Engineer: Which surface does the binder cover? The target is a DUF6894 domain-containing protein from Sphingomonas, and the chain shown may be only one domain of it.
Target sequence: MPRWYFHLYQAGDLLLDPEGVEIADLAEVRTRAVAWARDIIAADARNGALYLDTRLCVADDRGATVLDIAFADAIAVVPGRDTVA
Starting binder, a 77-residue minibinder: SEEEYLEELIKEFKEAVENGDKKAAQKLFRAIVKQYRKIKGIKNDPEIGLIRLRFMRAVHMGDKEAMLKALEELLAQ

In silico complex, binder last:
Amino acid sequence: MPRWYFHLYQAGDLLLDPEGVEIADLAEVRTRAVAWARDIIAADARNGALYLDTRLCVADDRGATVLDIAFADAIAVVPGRDTVA
Amino acid sequence: SEEEYLEELIKEFKEAVENGDKKAAQKLFRAIVKQYRKIKGIKNDPEIGLIRLRFMRAVHMGDKEAMLKALEELLAQ
């Protein structure tokens, strides 16, 4: 089963995944990467902060980046309810 | 026993976190993950991958509470 490395870029710092995760294919990797970004964002929000300049970069076992998800693109900020027509 | 070794690792991990010893905490967390997988018979659980990522981030931020929470989440798997 292929192995994928989920690295984080936060405030210009790279947090390397030294172990990786075995996931069957890139489609599942994409689904999980979005879910994991949202999970981290949710935990941050619970603690009163958003770090939307963070990126989750997934690499294959050759070190090639196959996916790059900005936290800002993993969620949508919906405006207040008193506006819109 | 395997469980006694895990408890020993957990104790050392908590001490490393309390002391601010990031390198020791990272080394011990990796050992705990390995030992936990061995005890539970877990080969590949992507949820452990997320927990490891959150732990790495907690270490980077110096967030001791988040480091300990990552351990709690791991043991709840």
């Amino acid at each position: 089963m292929p192995r994928w490395y989920f690295h984080l870029y936060q405030a210009g710092d790279l947090l390397l995944d030294p172990e990786g995760v075995e996931i069957a294919d890139l489609a599942e990797v994409r689904t999980r990467a979005v879910a994991w970004a949202r999970d981290i964002i949710a935990a941050d929000a619970r603690n009163g902060a958003l770090y939307l300049d963070t990126r989750l970069c997934v690499a294959d076992d050759r070190g090639a980046t196959v996916l790059d998800i900005a936290f800002a693109d993993a969620i949508a900020v919906v405006p207040g309810r008193d506006t819109v027509a | 026993s395997e469980e006694e070794y895990l408890e020993e690792l957990i104790k050392e991990f908590k001490e490393a976190v309390e002391n601010g010893d990031k390198k020791a905490a990272q080394k011990l967390f990796r050992a705990i993950v390995k030992q936990y997988r061995k005890i539970k018979g877990i080969k590949n659980d992507p949820e452990i991958g997320l927990i490891r990522l959150r732990f790495m981030r907690a270490v980077h931020m110096g967030d001791k509470e988040a480091m300990l929470k990552a351990l709690e989440e791991l043991l709840a798997q």

Analyst: It covers a face built from three parts of the target. A helix offers greasy W36 and I40 beside acidic D39 and D44. Strands add F6, L8, Q10, D13 and L15. A loop running from L16 to I23 carries the acids D17, E19 and E22. The binder answers mostly with its helix 3: R52 pairs with D17 and E19, R54 with D39, and R57 with D44, while L50, L53 and M56 supply greasy contact. Nothing here has been measured; structures and binding effects alike are computed, and whether any of these designs really binds is unknown.

Engineer: Round one is R37Y + M61V. In terms of predicted binding, is it an improvement or a regression over the starting design?

Analyst: A regression, by prediction, so the starting design remains the current lead. R37, on helix 2, forms a salt bridge with the target's E19; Y37 finds no steady partner. M61, late in helix 3, rests on the target's Y51, while V61 only grazes Q10. Tyrosine carries no positive charge to offer E19, which may be part of the cost, but the two mutations can't be separated here.

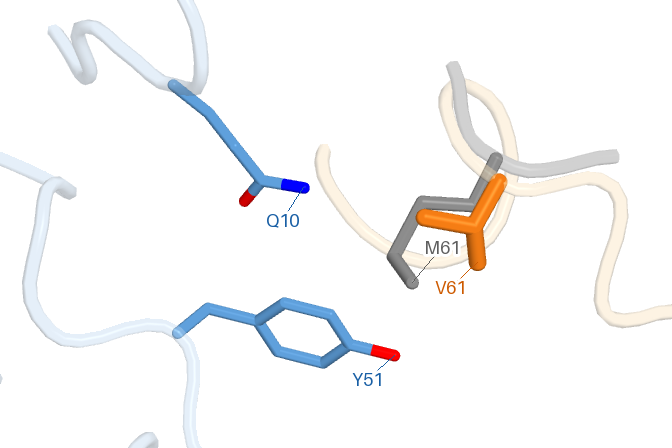
Close-up of M61V, with the old side chain in gray, the new one in orange and the target's Q10 and Y51 in blue. Throughout, dashed lines are the polar contacts of just the one model drawn; a bond that most other predictions lack is treated as absent in the text.

Engineer: Next, D45S + R57H. Does this pair leave predicted binding unchanged?

Analyst: No, predicted binding goes up, and the pair becomes the current lead. D45 sits in the loop before helix 3 with no steady contact, and S45 merely brushes the target's V21. In helix 3, R57 packs on L8, L15 and I40, hydrogen-bonds Q10 and forms a salt bridge with D44. H57 keeps L8, I40 and Q10, and meets D44 through a hydrogen bond, but loses L15. Removing an acid near the target's acidic loop may help, though the credit can't be divided between the two.

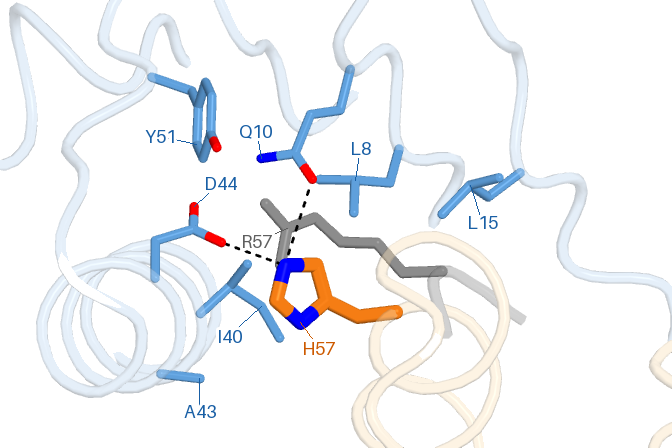
Close-up of R57H, showing the target's L8, Q10, L15, I40, A43, D44 and Y51.

Engineer: Now L50G, in helix 3. Should I prioritize it when choosing which binders to make?

Analyst: Yes, prioritize it; binding is predicted to rise, and G50 joins the current lead. L50 packs on the target's W36 and D39, and G50 barely reaches W36. Around it, though, binder R37 pairs with E19, N44 packs on E22, and E47 forms a salt bridge with R32. N44 gives up a hydrogen bond to the backbone of the target's G20. A plausible reading is that a smaller residue lets its neighbours settle better.

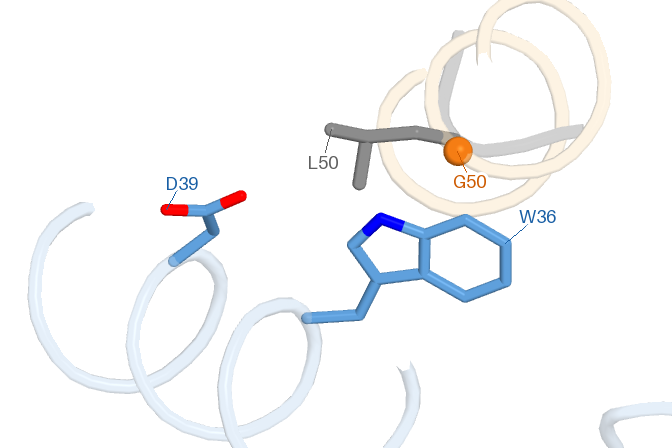
Close-up of L50G against the target's W36 and D39.

Engineer: M56E, also in helix 3. Good or bad for predicted binding?

Analyst: Neither; it is predicted to bind about as well, and the current lead keeps M56. The methionine packs on the target's L15 and L16, whereas E56 only skims L15. Meanwhile N44 gains a side-chain hydrogen bond to the backbone of the target's G20 and a backbone-to-backbone one with E22. Swapping a greasy side chain for an acid near leucines would ordinarily look costly, and the contacts don't explain why it isn't.

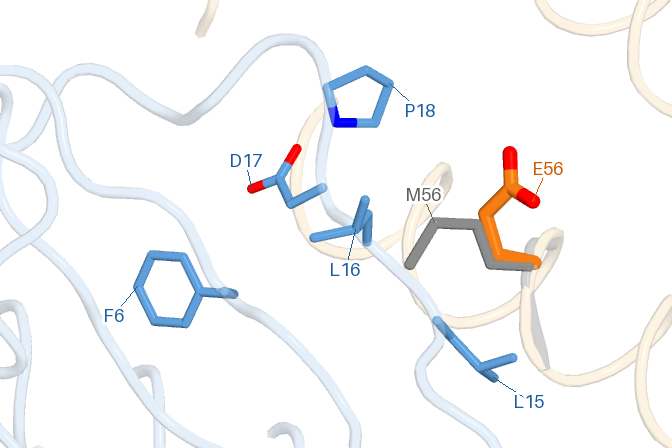
Close-up of M56E, with the target's F6, L15, L16, D17 and P18 drawn.

Engineer: Back to position 50, with G50M. Would it leave the binder binding the target any differently from the current lead?

Analyst: Yes, far more weakly, according to the predictions, so G50 stays. Where glycine barely touches W36, M50 packs on the target's F6, V21, R32 and W36. That is more contact at this position, yet its neighbours shift: L53 gives up L56 for F6 and D17, and M56 loses L16. The likely trouble is size, with the longer side chain crowding a tight spot.

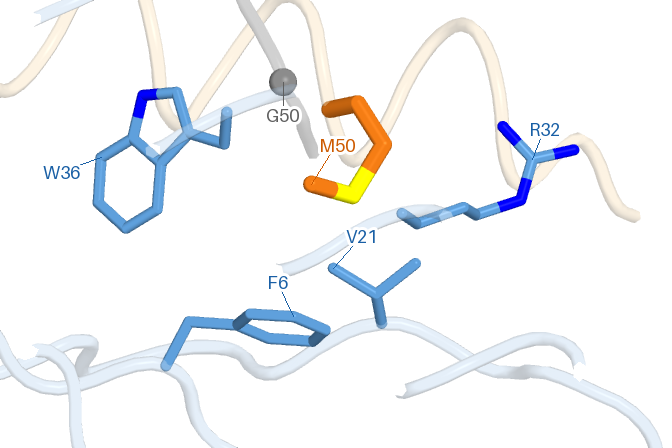
Close-up of G50M beside the target's F6, V21, R32 and W36.

Engineer: R52E + M61F, both in helix 3. How would you characterise the predicted outcome?

Analyst: Severely impaired binding, as modelled, and the current lead is unchanged. R52 forms salt bridges with the target's D17 and E19, packs on E19 and hydrogen-bonds the backbone of G20. M61 only grazes Q10 and D44. With both mutations the model can't place the binder reliably, so there are no new contacts to interpret. An acid facing two acids should repel them, which probably hurts, but M61F came along and its share is unknown.

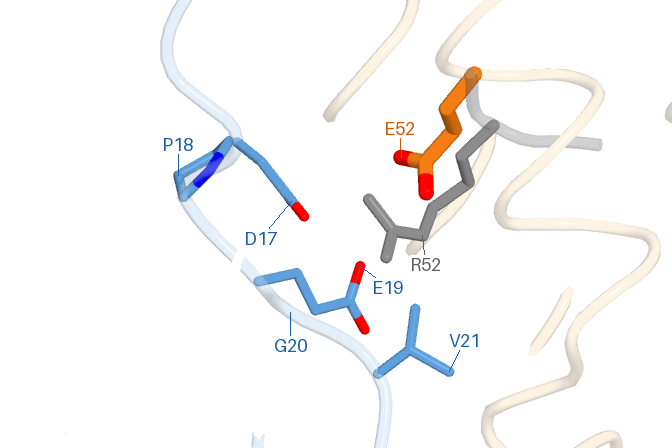
Close-up of R52E, with the target's D17, P18, E19, G20 and V21.

Engineer: R54K, one more in helix 3. Is it an improvement or a regression in predicted binding?

Analyst: An improvement, by prediction, and K54 enters the current lead. R54 holds the target's D39 by a salt bridge; K54 keeps that bridge and also packs on D39. Nearby, P46 picks up contact with I23. Both side chains are positively charged, so the pairing survives. The contacts hint at a slightly better fit but don't fully account for the gain.

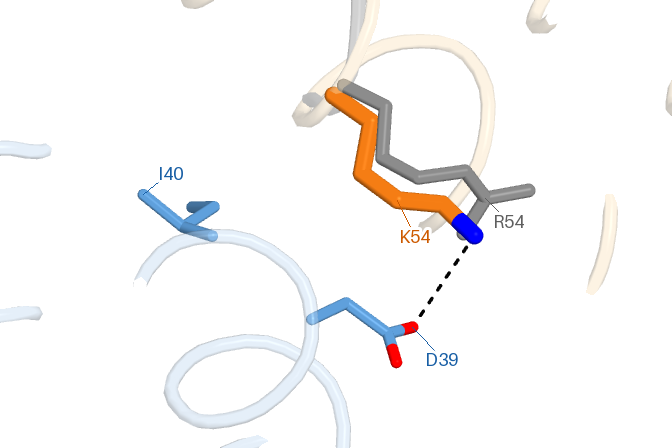
Close-up of R54K, with the target's D39 and I40.

Engineer: R52H next. Does it leave predicted binding unchanged?

Analyst: No, it is predicted to go down, and R52 stays in the current lead. The arginine's salt bridges to the target's D17 and E19, and its hydrogen bond to the backbone of G20, all disappear. H52 just brushes P18 and E19. M56 also loses L15 and L16, and P46 loses I23. Histidine is shorter and mostly uncharged at neutral pH, so it is probably a poor stand-in beside two acids.

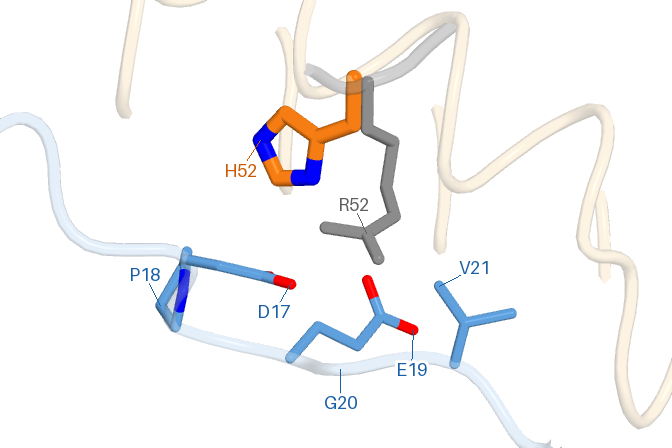
Close-up of R52H near the target's D17, P18, E19, G20 and V21.

Engineer: E47V + L53Y, on helix 3. Should I prioritize this pair when choosing what to make?

Analyst: No, deprioritize it; predicted binding falls a long way, and the current lead holds. E47 has a salt bridge with the target's R32, and V47 has no steady contact. L53 packs on W36, I40 and L56. Y53 turns to F6, D17, V21 and W36 and hydrogen-bonds D17, while K54 loses its salt bridge to D39. Valine can't pair with R32's charge, and tyrosine may be too bulky for leucine's place, but neither effect is isolated.

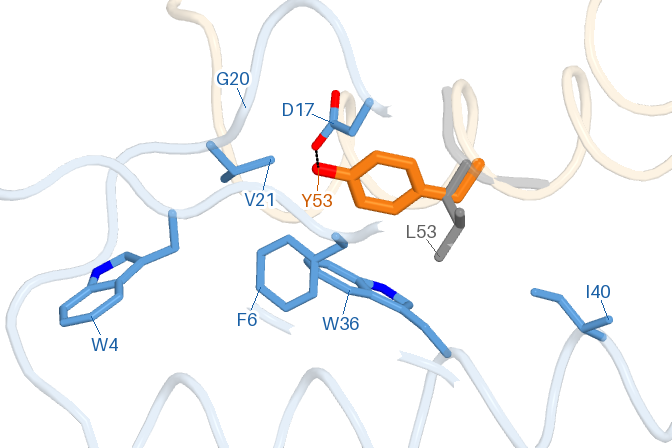
Close-up of L53Y, with the target's W4, F6, D17, G20, V21, W36 and I40.

Engineer: M56V. Good or bad for predicted binding?

Analyst: Bad, in the predictions, so M56 remains in the current lead. M56 spans the target's L15 and L16, and V56 keeps only L15. N44 gains hydrogen bonds at G20 and E22 but stops packing on E22, and P46 loses V21. Valine is greasy but shorter, so reach may matter here. That would fit the similar-length glutamate holding level at this position, though it remains a guess.

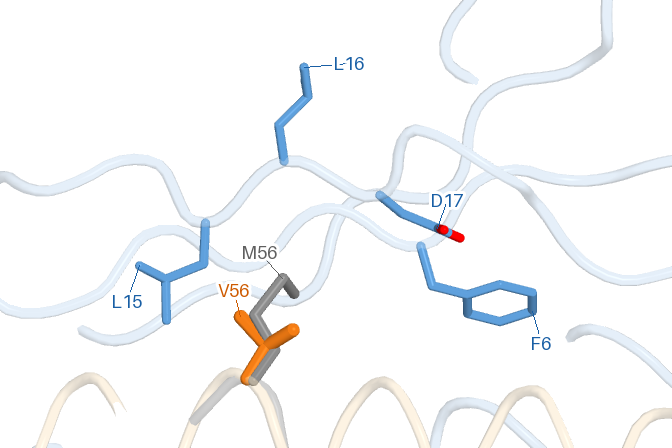
Close-up of M56V, with the target's F6, L15, L16 and D17.

Engineer: K54H. Would it leave the binder binding the target any differently from the current lead?

Analyst: Yes, more weakly, as predicted, and K54 is retained. Its salt bridge with the target's D39 becomes a hydrogen bond from H54, which still packs on D39. Farther off, R37 loses its salt bridge with E19, although N44 gains hydrogen bonds at G20 and E22. Histidine is mostly neutral at neutral pH, so a weaker charge attraction to D39 is the likely cause.

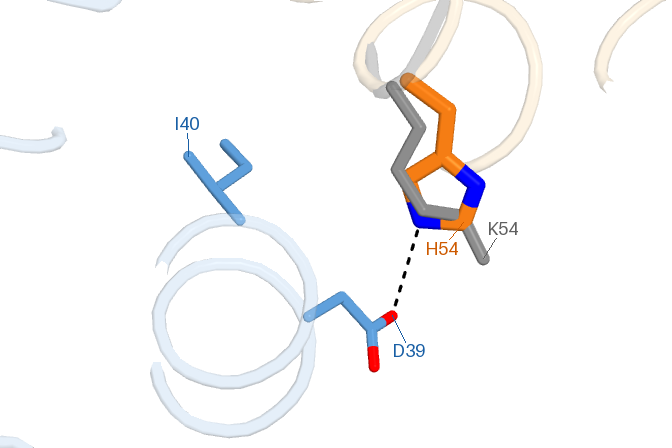
Close-up of K54H with the target's D39 and I40.

Engineer: G50W, at a position we have visited before. How would you characterise the predicted outcome?

Analyst: Strongly impaired binding, by prediction; the current lead keeps its glycine. W50 packs on the target's W36, D39 and I40, where G50 hardly touches anything. In exchange, E47 loses its salt bridge with R32, and K54 loses both its packing on D39 and its salt bridge there. As with methionine, bulk at 50 seems to buy local contact at its neighbours' expense.

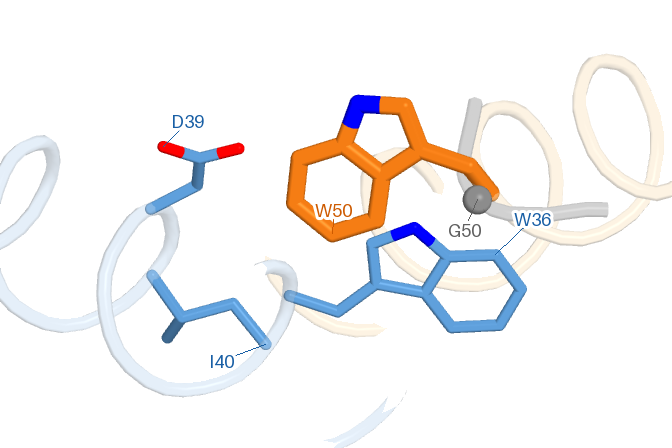
Close-up of G50W, showing the target's W36, D39 and I40.

Engineer: H57R, which puts arginine back at 57. Is it an improvement or a regression in predicted binding?

Analyst: Neither; it is predicted to perform on par, so the current lead keeps H57. Both side chains pack on the target's L8 and I40 and hydrogen-bond Q10. H57 also hydrogen-bonds D44, while R57 forms a salt bridge with it. L53 adds contact with L8. Either polar side chain appears able to serve this mixed patch, which may be why little changes.

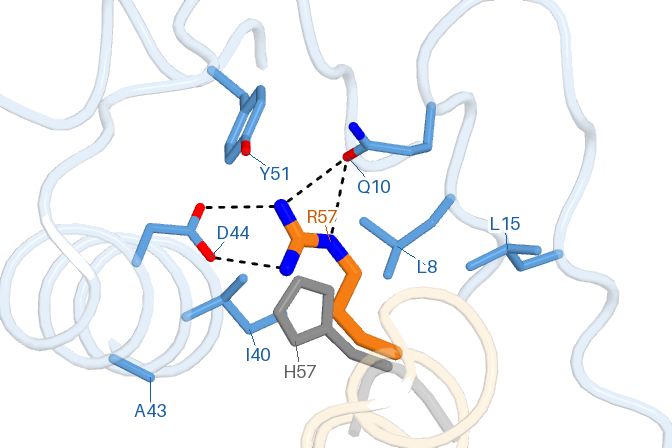
Close-up of H57R, with the target's L8, Q10, L15, I40, A43, D44 and Y51.

Engineer: E47Y + R52G. Does this pair leave predicted binding unchanged?

Analyst: No, it is predicted to drop sharply, and the current lead stands. Y47 only grazes the target's R32, so E47's salt bridge is gone. G52 has no steady contact, which removes the salt bridges to D17 and E19 and the hydrogen bond to G20's backbone. Binder K69 also ends up near the target's R46, a like charge. Losing R52's charge is a plausible main cost, but the pair doesn't prove it.

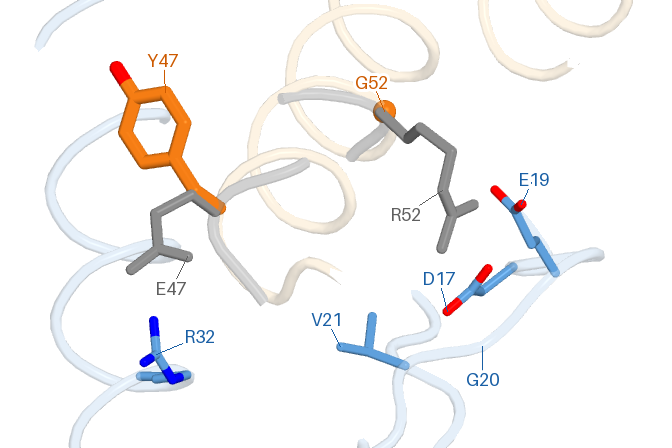
Close-up of E47Y and R52G, with the target's D17, E19, G20, V21 and R32.

Engineer: G49V + K54Y, both in helix 3. Should I prioritize it?

Analyst: No, deprioritize it; predicted binding falls heavily, and neither mutation is kept. G49 barely touches the target's V21 and W36, while V49 packs on both and on F6. K54 gives up D39 entirely, and Y54 packs on A43 instead. R52 also loses its packing on E19 and its hydrogen bond to G20's backbone. Tyrosine can't replace lysine's charge, and added bulk at 49 may crowd the helix; the shares are unclear.

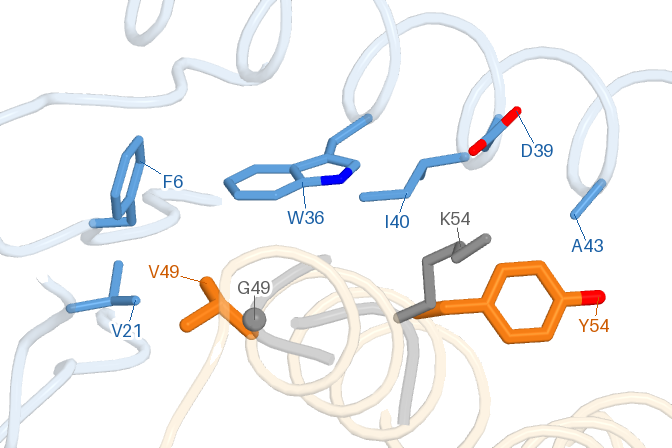
Close-up of G49V and K54Y, with the target's F6, V21, W36, D39, I40 and A43.

Engineer: M61K. Good or bad for predicted binding?

Analyst: Neither good nor bad, as predicted, and the current lead keeps M61. The methionine packs on the target's Y51, and K61 hydrogen-bonds Q10 instead. One modest contact replaces another, polar for greasy, which may be why the balance barely moves.

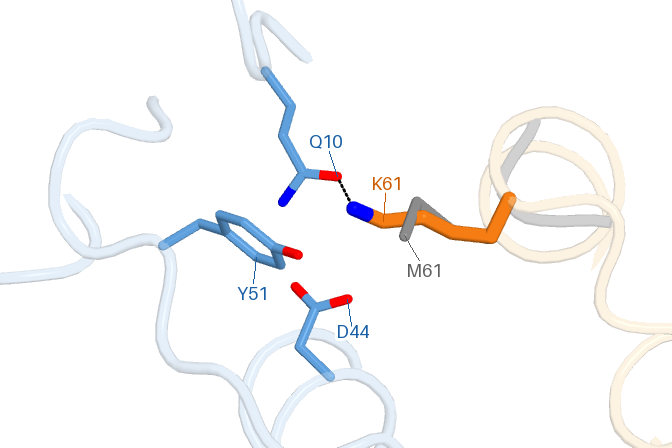
Close-up of M61K, with the target's Q10, D44 and Y51.

Engineer: G49F, on its own this time. Would it leave the binder binding the target any differently from the current lead?

Analyst: Yes, much more weakly, by prediction, and G49 stays. F49 packs on the target's F6, D17, G20, V21 and W36, far more than glycine touches. Yet N44 stops packing on E22, P46 loses I23, and R52 loses its hydrogen bond to G20's backbone. A large aromatic ring probably doesn't fit in the space glycine leaves.

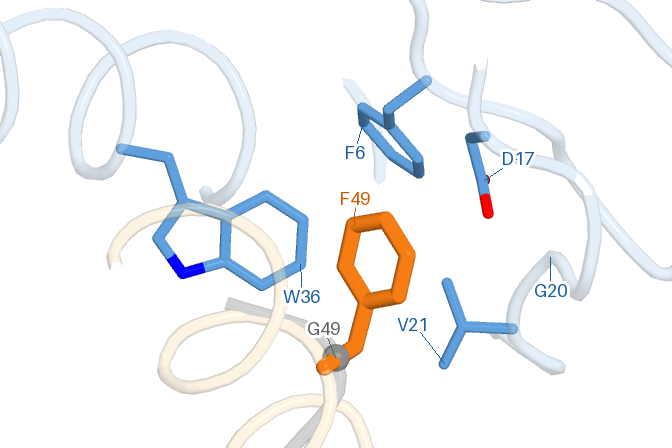
Close-up of G49F among the target's F6, D17, G20, V21 and W36.

Engineer: P46M, at the start of helix 3. How would you characterise the predicted outcome?

Analyst: Impaired binding, in the model, so P46 remains in the current lead. P46 packs on the target's V21, I23 and R32. M46 keeps I23 and R32 and swaps V21 for E28. Methionine is more flexible than proline, so holding it in place may cost more, but the contact change is small and doesn't settle the matter.

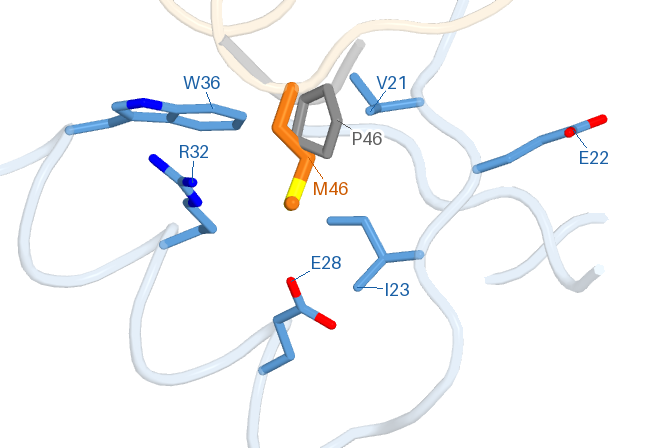
Close-up of P46M, with the target's V21, E22, I23, E28, R32 and W36.

Engineer: Q26R + M61V. Is it an improvement or a regression in predicted binding?

Analyst: Neither; it is predicted to be on par, and the current lead is unchanged. Position 26, on helix 2, has no steady target contact with either residue. V61 still packs on the target's Y51, as M61 does. L53 gains F6 and L8, while N44 stops packing on E22 and D63 loses its hydrogen bond to N47. Valine and methionine are both greasy, which may explain the small effect.

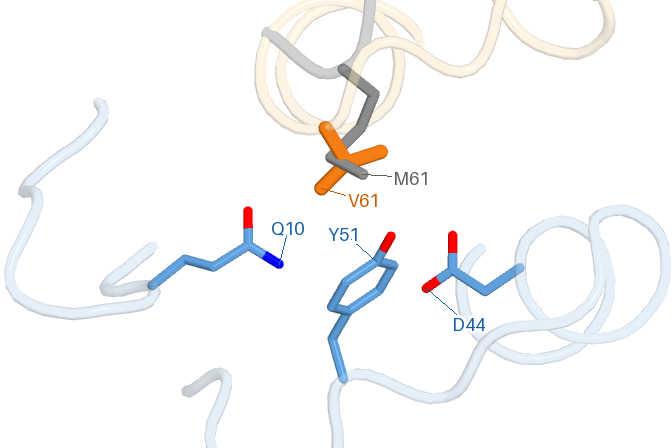
Close-up of M61V, with the target's Q10, D44 and Y51.

Engineer: So which design comes out best overall, and what does it carry?

Analyst: The best is the lead formed at R54K. It carries D45S, R57H, L50G and R54K, and is predicted to bind far better than the starting design.
Final sequence: SEEEYLEELIKEFKEAVENGDKKAAQKLFRAIVKQYRKIKGIKNSPEIGGIRLKFMHAVHMGDKEAMLKALEELLAQ

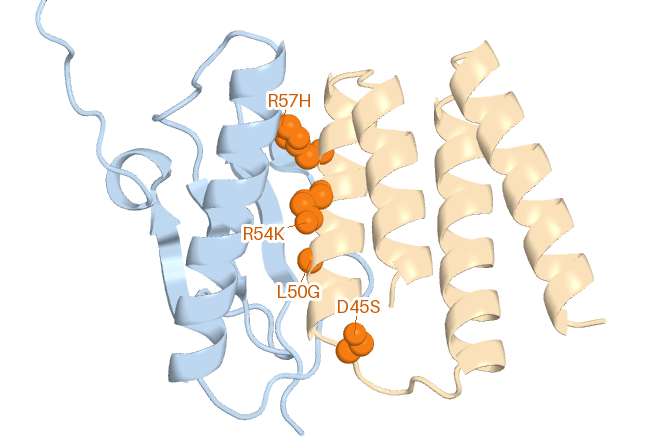
The whole final complex, with the target in pale blue, the binder in pale orange and the side chains that differ from the start as orange spheres.

Engineer: What does this target want from a binder?

Analyst: The predictions favor positive charge facing its acids. Position 52 wants arginine for D17 and E19: histidine alone is predicted to weaken binding, and the pairs carrying glutamate or glycine there fare far worse. Position 54 wants a basic side chain for D39, with lysine favored over arginine and histidine.

They also favor glycine at 49 and 50. Methionine and tryptophan at 50, and phenylalanine at 49, each look very costly alone, despite touching more of the target. So avoid filling those spots, and don't judge a mutation by its own contacts alone.

Proline is preferred to methionine at 46. At 56, methionine beats valine, but glutamate ties with it, so greasiness isn't the whole story. Position 57 accepts histidine or arginine, both of which reach Q10 and D44. Position 61 looks tolerant of lysine, and probably valine.

Some lessons stay tentative. L53 packs on W36, I40 and L56, and E47 pairs with R32, so keeping both seems sensible, but they were changed only alongside other mutations. The same holds for R37, which pairs with E19, and for the serine at 45.